# Minibinder designs against an iron-only hydrogenase system regulator

The target is an iron-only hydrogenase system regulator from Pelotomaculum, possibly a single domain of the protein.

Target sequence: MEKHVCIIGILVNQKSENAPKVQQILTKYGSLILLRSGIPYSKCDRGIINLTVEATPDELDCMTKELSSITDIISKSMILANDANQLQICSL

Starting binder sequence: DNFLWSFADVLDFIRSTHKRLGRPQEVEIYPDEESKLEFLIIRIKKNEDGSYNVIAIYKTKGEEPKKKPVKLKSLEDLFEFLDDLFEELFQ

Predicted complex (target, then binder):
Amino acid sequence: MEKHVCIIGILVNQKSENAPKVQQILTKYGSLILLRSGIPYSKCDRGIINLTVEATPDELDCMTKELSSITDIISKSMILANDANQLQICSL
Amino acid sequence: DNFLWSFADVLDFIRSTHKRLGRPQEVEIYPDEESKLEFLIIRIKKNEDGSYNVIAIYKTKGEEPKKKPVKLKSLEDLFEFLDDLFEELFQ
Repeated sequence: MEKHVCIIGILVNQKSENAPKVQQILTKYGSLILLRSGIPYSKCDRGIINLTVEATPDELDCMTKELSSITDIISKSMILANDANQLQICSL
Repeated sequence: DNFLWSFADVLDFIRSTHKRLGRPQEVEIYPDEESKLEFLIIRIKKNEDGSYNVIAIYKTKGEEPKKKPVKLKSLEDLFEFLDDLFEELFQ
């Protein structure tokens, strides 16, 4: 099963009751996440989370569907590569 | 101070990556402009022998960027290192 490399951007309102659910999903799928970063826009109570994810299509579908199910957030994703195993060979 | 990255979230993220071998995991924190810290980047690689290679890269306002490479024997040592680092940088 080939793994894909995908980027995911998330805009979160930190005063939303649903903001902790985002953190729970990221922890749940943490083994798929190669990079996790956050940038605050605290004066408007928001933040952006950026992820680089390496996962099978089924894993990506599950993760992105869970993120999309949360009201009050915006999530966007883009697949950059369809063969993460070839990229991993280059990372030595 | 940085609502996107609590210490517990960083630890849970690290625990969930324990099955990956030989690949970096990276966490980046960009605090509010009122913070003395401009950024903190933590790169974590779990080795086949169960140890961790960690690089912390950070910059405090008015200072040069710093780079702290460490090798830690266990997950417990990694948690202690991270706790000490956050105390140093966030109070």

Every structure and every effect on binding described here is a computed prediction, not a measurement.

## The first helix and the first strand

The first design changes the binder's Val10 to Glu and is predicted to bind worse than the starting sequence. Val10 lies in the first helix and makes no lasting contact with the target. With Glu there, the complex cannot be modelled with confidence, so the contacts offer no explanation. The starting sequence remains the current lead.

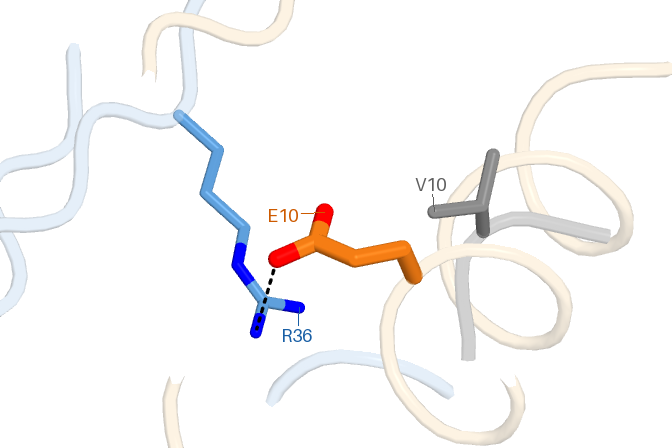
Val10 to Glu near the target's Arg36, with the old side chain in gray, the new one in orange and target residues in blue. Here and below, any dashes link polar atoms that lie close in one sampled model; the discussion ignores those that don't recur across predictions.

Next door, Asp9 to Glu leaves predicted binding about the same. Both side chains rest against the target's Gln23, and the longer Glu also reaches the target's Arg36 to form a salt bridge. Meanwhile, the binder's Phe13 loses its contact with the target's Gly30. The gain and the loss may cancel, and the replacement is not kept.

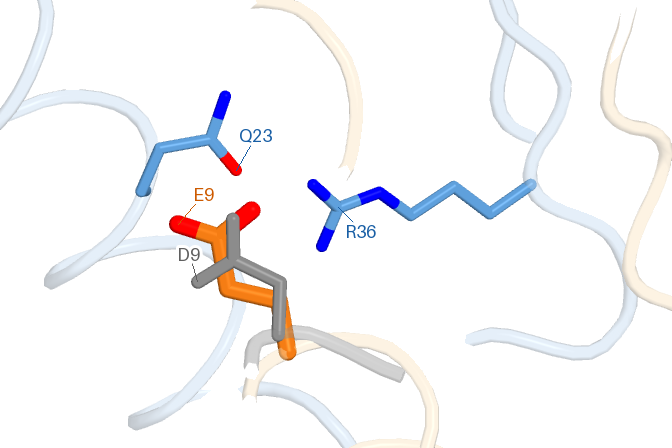
Asp9 to Glu, with the target's Gln23 and Arg36.

A design combining Phe13 to Leu, Glu28 to Gly, Tyr30 to Glu and Glu33 to Asn is predicted to bind far worse, and it yields no reliable complex. In the current lead, Phe13 extends from the helix onto the target's Gly30, Ile33 and Arg36. Glu28, in the first strand, pairs its backbone with the target's Arg36 and Gly38 and lies against Leu35 and Ser37. Tyr30 only grazes the target, and the loop residue Glu33 stays clear of it. A smaller side chain at 13 could cover less surface, and a flexible Gly could loosen the strand pairing, but the replacements cannot be judged separately.

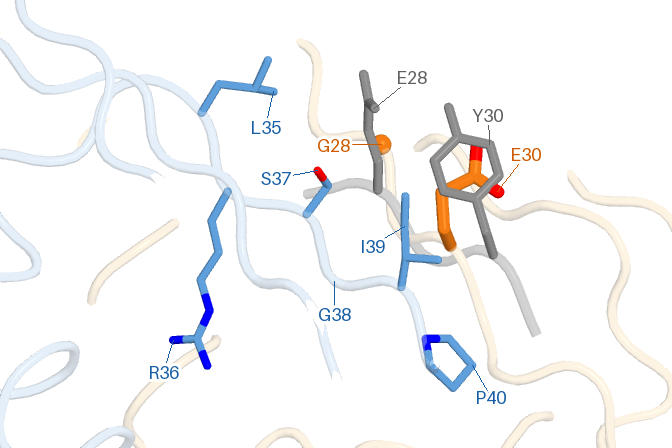
Glu28 to Gly and Tyr30 to Glu, along the target's Leu35 to Pro40.

At the start of that strand, Gln25 to Asn makes no clear difference to predicted binding. Gln brushes the target's Gly30, Ile33 and Leu34, and the shorter Asn brushes only the latter two. The binder's Arg20 also stops leaning on the target's Ser31. One lightly engaged amide seems as good as the other, and Gln stays.

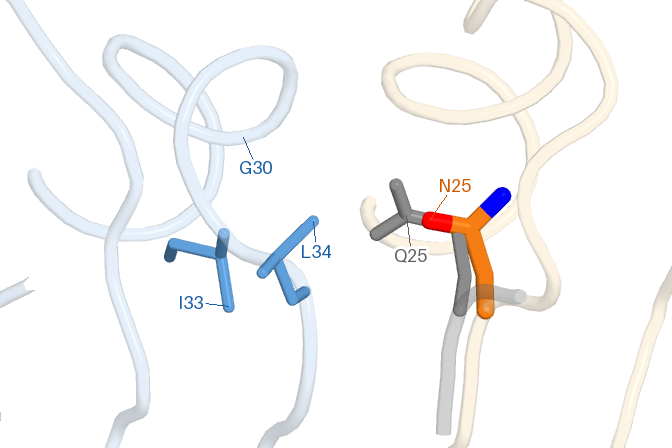
Gln25 to Asn, beside the target's Gly30, Ile33 and Leu34.

With Arg20 to Lys and Tyr30 to Ala together, the binder is predicted to bind worse, and its placement becomes uncertain. Arg20, in the loop after the helix, donates a hydrogen bond to the backbone of the target's Ser31, lies against Ser31 and Leu32, and forms a salt bridge with Glu54, although it also comes near the positive Lys3. Lys keeps the charge but lacks the broad guanidinium group that can serve several partners at once. That may be the cost, though removing the Tyr30 ring from the strand could matter too.

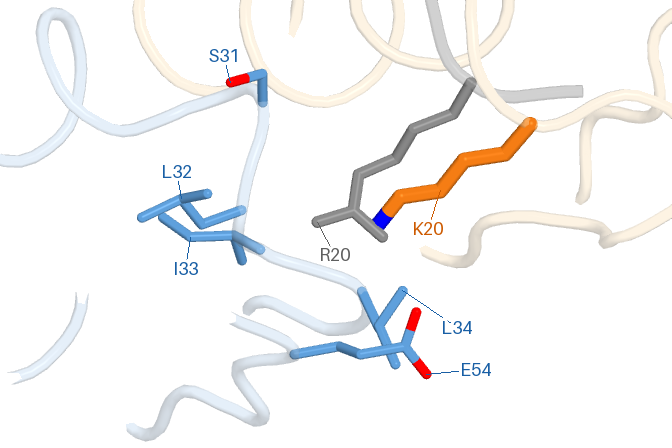
Arg20 to Lys, with the target's Ser31 to Leu34 and Glu54.

The next design carries Trp5 to Thr, Val27 to Glu, Glu28 to Tyr and Pro31 to Met, and it is predicted to bind worse. No dependable binding mode emerges. Of the original residues, Glu28 is firmly engaged in the strand pairing, while Trp5 in the N-terminal loop and Val27 and Pro31 in the strand touch the target only lightly. Rewriting so much of the strand may disturb its fit against the target's Leu35 to Gly38, but no single cause can be identified. The starting sequence is still the current lead.

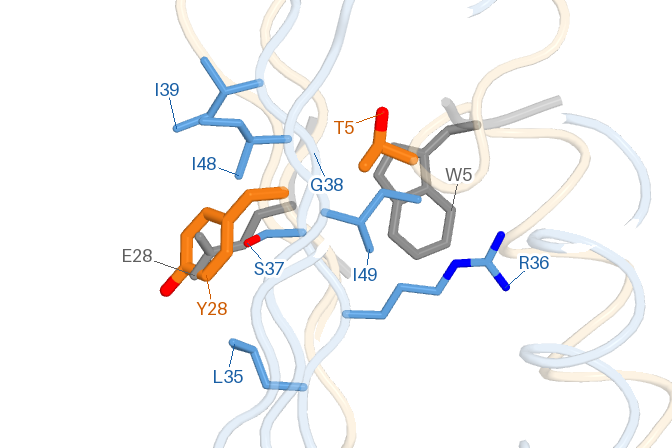
Trp5 to Thr and Glu28 to Tyr, laid onto the earlier design's pose, with the target's Leu35 to Ile39, Ile48 and Ile49.

## Around the target's Gly30, Leu35 and Arg36

Ala8 to Glu, together with Glu26 to Tyr, gives a design that is predicted to bind better, and it becomes the current lead. Position 8, in the helix, is out of contact with the target before and after. At position 26, Tyr does what Glu did: its backbone pairs with the target's Leu34 and Arg36, and it lies against Leu35. An aromatic ring might cover that leucine better, or Glu8 might help the binder's own helix. The unchanged contacts do not tell us which, if either, matters.

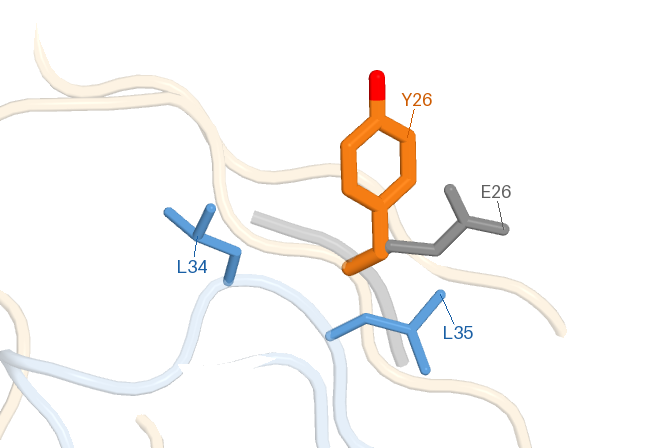
Glu26 to Tyr, next to the target's Leu34 and Leu35.

Predicted binding improves with Gln25 to Leu, which is carried forward. In the current lead, Gln25 hydrogen-bonds to the backbone of the target's Gly30 and Ile33. Leu gives up those bonds and makes only light contact with Ile33 and Leu34. Since Asn changed little here, a reasonable inference is that this spot prefers a nonpolar side chain. An amide must shed water to make its hydrogen bonds, so they can be worth less than they appear.

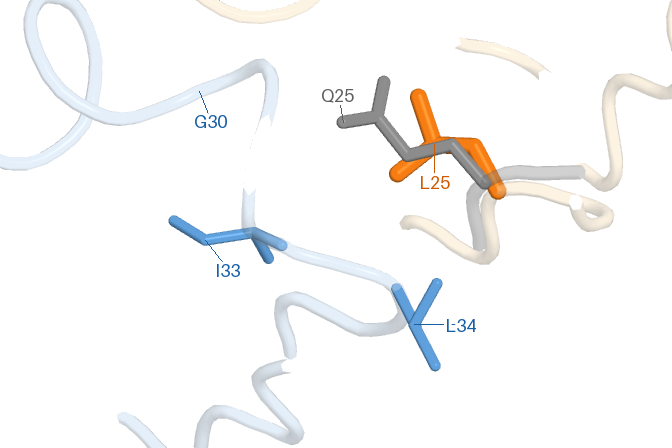
Gln25 to Leu, with the target's Gly30, Ile33 and Leu34.

The design with Thr17 to Ala in the helix is predicted to bind better and takes over as the current lead. Both residues sit against the target's Gly30, where the absence of a side chain allows a close approach. Ala is smaller and favors a helix more than the branched Thr, so it may let the binder settle more comfortably. The N-terminal loop shifts as well: Leu4 gains a backbone hydrogen bond to the target's Gln14 and Trp5 reaches the target's Ile49, while Phe3 leaves the target's Gly47.

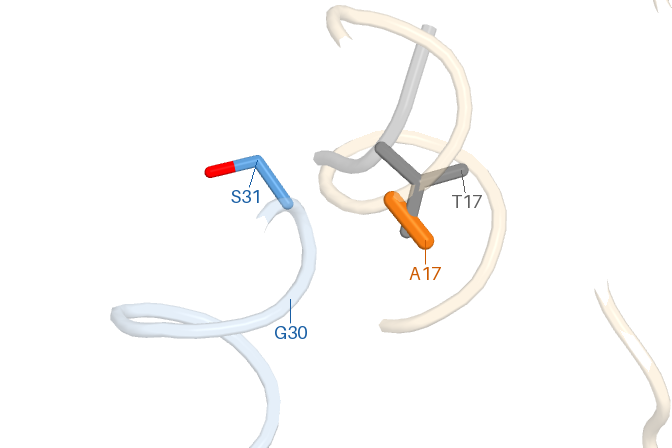
Thr17 to Ala, facing the target's Gly30 and Ser31.

Asn2 to Gly, Val10 to Glu, Pro31 to Gly and Ser74 to Asn arrive together in a design that is predicted to bind better, and all are kept. The loop positions 2 and 74 stay away from the target. Glu10 now forms a salt bridge with the target's Arg36, and Gly31, like the Pro before it, just brushes the target's Pro40. The binder's Asp32 gains a hydrogen bond and close contact with the target's Ser42, perhaps because Gly frees the end of the strand. Less favorably, Leu4 loses its bond to the target's Gln14, and Arg20 comes near the target's Lys3. The salt bridge is a tempting explanation, but Glu10 alone was predicted to weaken the starting design, and here it is not isolated.

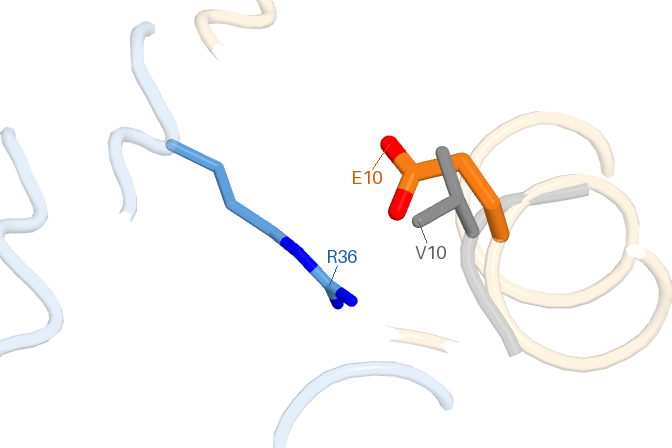
Val10 to Glu, with the target's Arg36.

Changing Tyr26 to Arg neither raises nor lowers predicted binding appreciably, so Tyr stays. Arg preserves the backbone pairing with the target's Leu34 and Arg36 and lies against Leu35, presumably through the hydrocarbon part of its side chain. The position seems to depend more on its main chain than on having a ring.

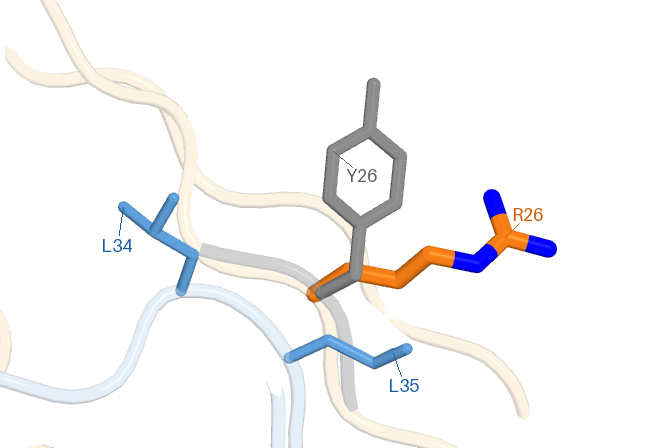
Tyr26 to Arg, beside the target's Leu34 and Leu35.

## The end of the helix and the following loop

A design with Asp1 to Thr, Ser16 to Asp, Pro24 to Lys and Ile29 to Leu is predicted to bind far worse, with no trustworthy model of the complex. Asp1 is off the interface, and Pro24 in the loop and Ile29 in the strand are only marginal contacts. Ser16, however, sits against the target's Thr27 and hydrogen-bonds to its backbone. Asp would bring a negative charge to that close contact and could not donate the same bond. This is a plausible cause, although losing the rigid Pro24 could also unsettle the entry to the strand.

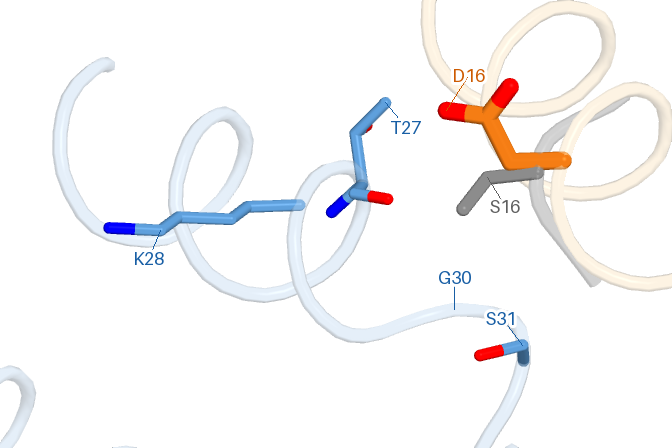
Ser16 to Asp, near the target's Thr27, Lys28, Gly30 and Ser31.

For Ser16 to Leu paired with Arg23 to Asn, the prediction is much worse binding, and the binder's position is unresolved. Leu is bulkier than Ser and has no hydroxyl to offer the target's Thr27. Arg23 reaches from the loop across the target's Leu34, Glu54 and Gln88, making a salt bridge with Glu54 and a hydrogen bond with Gln88. Asn has neither that reach nor that charge. Either loss could account for the result, and the current lead stands.

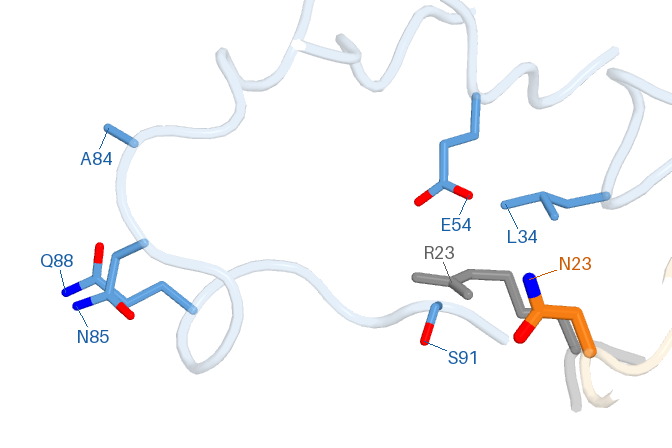
Arg23 to Asn, with target residues including Leu34, Glu54 and Gln88.

## Along the strand toward the target's Pro40 and Ser42

Glu10 to Val, Leu21 to Lys, Tyr26 to Glu and Ile44 to Val together leave predicted binding about where it was, and none is adopted. Val10 gives up the salt bridge with the target's Arg36, while Glu26 keeps the usual backbone pairing and the contact with the target's Leu35. Position 21, in the loop, and position 44, in the second strand, do not engage the target. Unless effects cancel, neither the Glu10 salt bridge nor the Tyr26 ring contributes much in this setting.

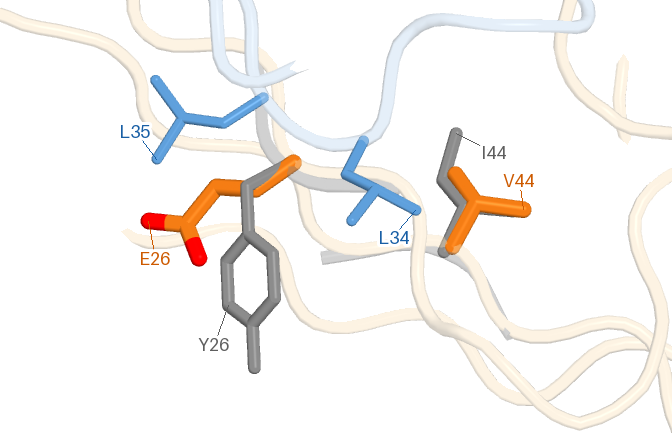
Tyr26 to Glu and Ile44 to Val, with the target's Leu34 and Leu35.

The design with Glu10 to Leu and Asp32 to Asn is also predicted to bind about as well as the current lead, which is retained. Leu10 has no stable contact with the target, so the salt bridge to Arg36 is gone again. Asn32, in the loop after the strand, still rests against the target's Pro40 and Ser42 but loses the hydrogen bond to Ser42. Both polar interactions look dispensable, as is often true of those exposed to water.

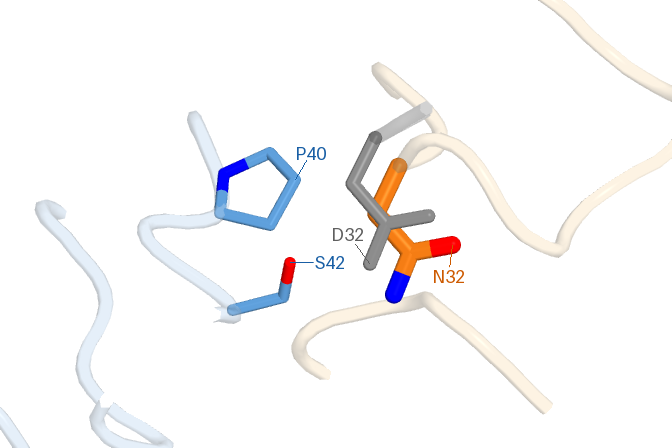
Asp32 to Asn, by the target's Pro40 and Ser42.

Gly31 to Met, on its own, is predicted to make binding far worse and is dropped. Met skims the target's Pro40 just as Gly does, so the local contact does not explain the loss. The differences lie elsewhere. The binder's Trp5 leaves the target's Gln23 and Arg36 and meets Gly47, while its Asp32 bonds to the backbone of the target's Ser42 and its Glu34 meets the target's Lys43. Arg20 also moves away from the target's Lys3. A long side chain at 31, which neither Gly nor Pro has, may push the neighboring loops into a poorer arrangement despite the new contacts.

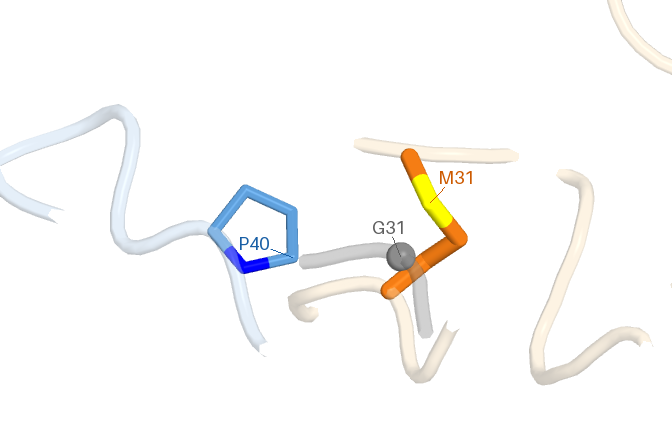
Gly31 to Met, next to the target's Pro40.

## The loops, the helix and the strand together

Combining Phe3 to Tyr, Ala17 to Asn, Arg20 to Phe and Asp32 to Asn gives a design predicted to bind far worse. The clearest change is at position 20. Arg bonds to the backbone of the target's Ser31 and Leu32, lies against Leu32 and Leu34, and pairs with Glu54, whereas Phe holds on to none of them. Asn17 adds hydrogen bonds to the backbone of the target's Gly30 and Ser31, but it puts a larger polar group where Ala fits. Tyr3 remains a glancing contact, Asn32 keeps only its contact with the target's Ser42, and Leu4 gains one with the target's Ile49. Asn32 was tolerated earlier, so losing Arg20 is the likeliest cause, possibly with crowding at 17.

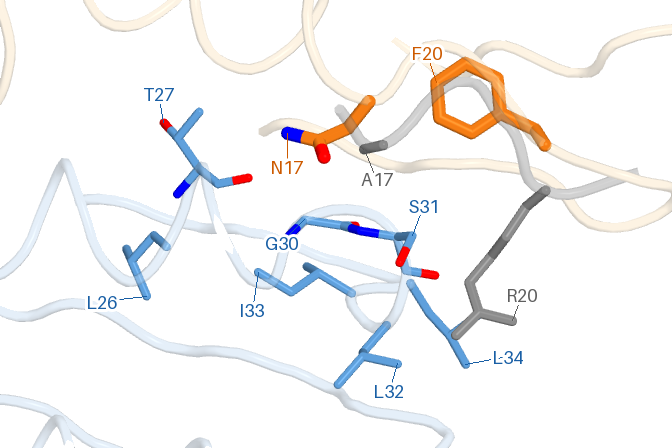
Arg20 to Phe and Ala17 to Asn, with the target's Leu26, Thr27 and Gly30 to Leu34.

Asp1 to Val, Phe3 to Met, Arg20 to Val and Glu28 to Lys together are predicted to bind much worse, and no convincing complex forms. Positions 1 and 3 have little to do with the target in the current lead. Val20 cannot supply the hydrogen bonds or charge of Arg. Lys28 reverses the charge of a strand residue that hydrogen-bonds to the target's Ser37 and pairs with the backbone of Arg36 and Gly38. Every design that replaces Arg20 or Glu28 fares worse, which suggests that both matter, although neither is ever replaced alone.

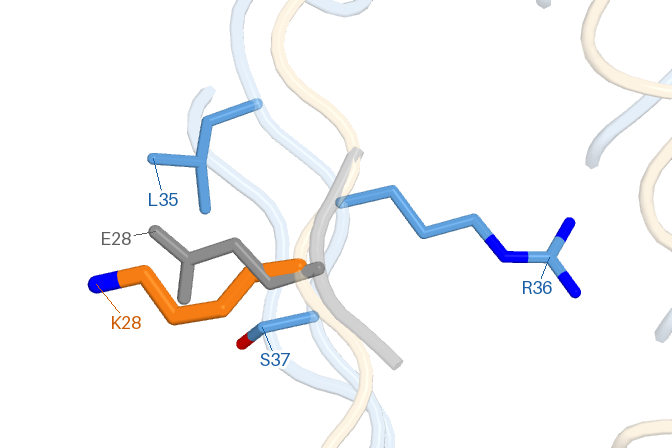
Glu28 to Lys, against the target's Leu35, Arg36 and Ser37.

With Asp9 to Glu and Tyr26 to Arg, the design is predicted to bind better and becomes the current lead. Glu9 rests on the target's Gln23 as Asp did, this time without a salt bridge to Arg36. Arg26 retains the backbone pairing with the target's Leu34 and Arg36 and the contact with Leu35. Each replacement made little difference alone, Glu9 in the starting sequence and Arg26 in this same background. Small benefits may add up, but the contacts do not show why.

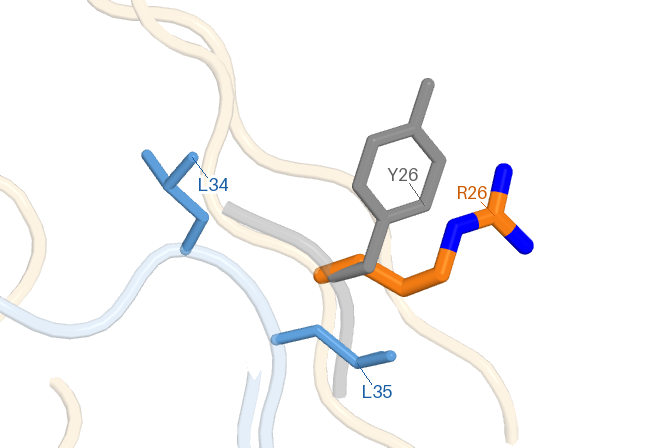
Tyr26 to Arg, with the target's Leu34 and Leu35.

## The complete interface

That last design is the best overall. It is predicted to bind far better than the start, and its interface is modelled with confidence. Relative to the start, it carries Gly2, Glu8, Glu9, Glu10, Ala17, Leu25, Arg26, Gly31 and Asn74.

Final binder sequence: DGFLWSFEEELDFIRSAHKRLGRPLRVEIYGDEESKLEFLIIRIKKNEDGSYNVIAIYKTKGEEPKKKPVKLKNLEDLFEFLDDLFEELFQ

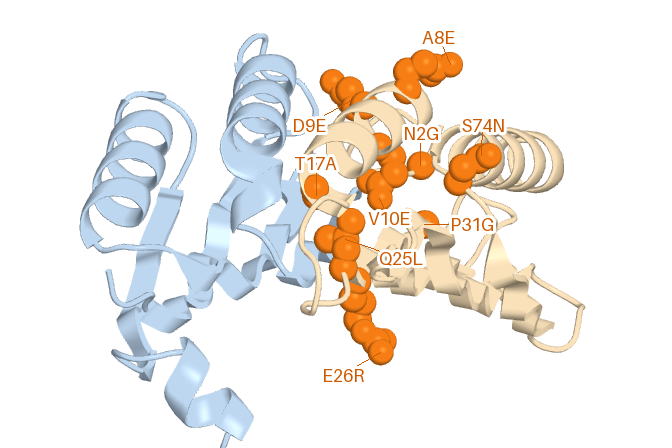
The final complex, with the target in pale blue, the binder in pale orange and the side chains that differ from the start as orange spheres.

The predictions favor a binder that lays a strand along the target's Leu34 to Gly38, paired through the backbone of binder positions 26, 28 and 30. Position 26 accepts Glu, Tyr or Arg lying against the target's Leu35. Position 28 is best left as Glu, which bonds to the target's Ser37, and Tyr30 rests on the target's Ile39. At position 25, nonpolar Leu is preferred beside the target's Leu34.

On the helix, the models favor aromatic Phe13 over the target's Leu26, Gly30, Ile33 and Arg36, followed by small residues: Ser16 bonding to the target's Thr27, and Ala17 against its Gly30. In the N-terminal loop, Leu4 and Trp5 provide nonpolar cover around the target's Gly38, Pro40 and Ile49. The loop after the helix appears to need long, positive hydrogen-bond donors, with Arg20 at the backbone of the target's Ser31 and Arg23 at its Glu54 and Gln88.

The most direct warning is against a long side chain such as Met at binder position 31. Designs that enlarge Ser16 or Ala17, shrink Phe13, or replace Arg20, Arg23 or Glu28 are also predicted to bind worse, though that evidence comes from combined replacements. A salt bridge from position 9 or 10 to the target's Arg36 appears optional, and the predictions give no reason to pursue one at the expense of strand pairing or a close helix fit.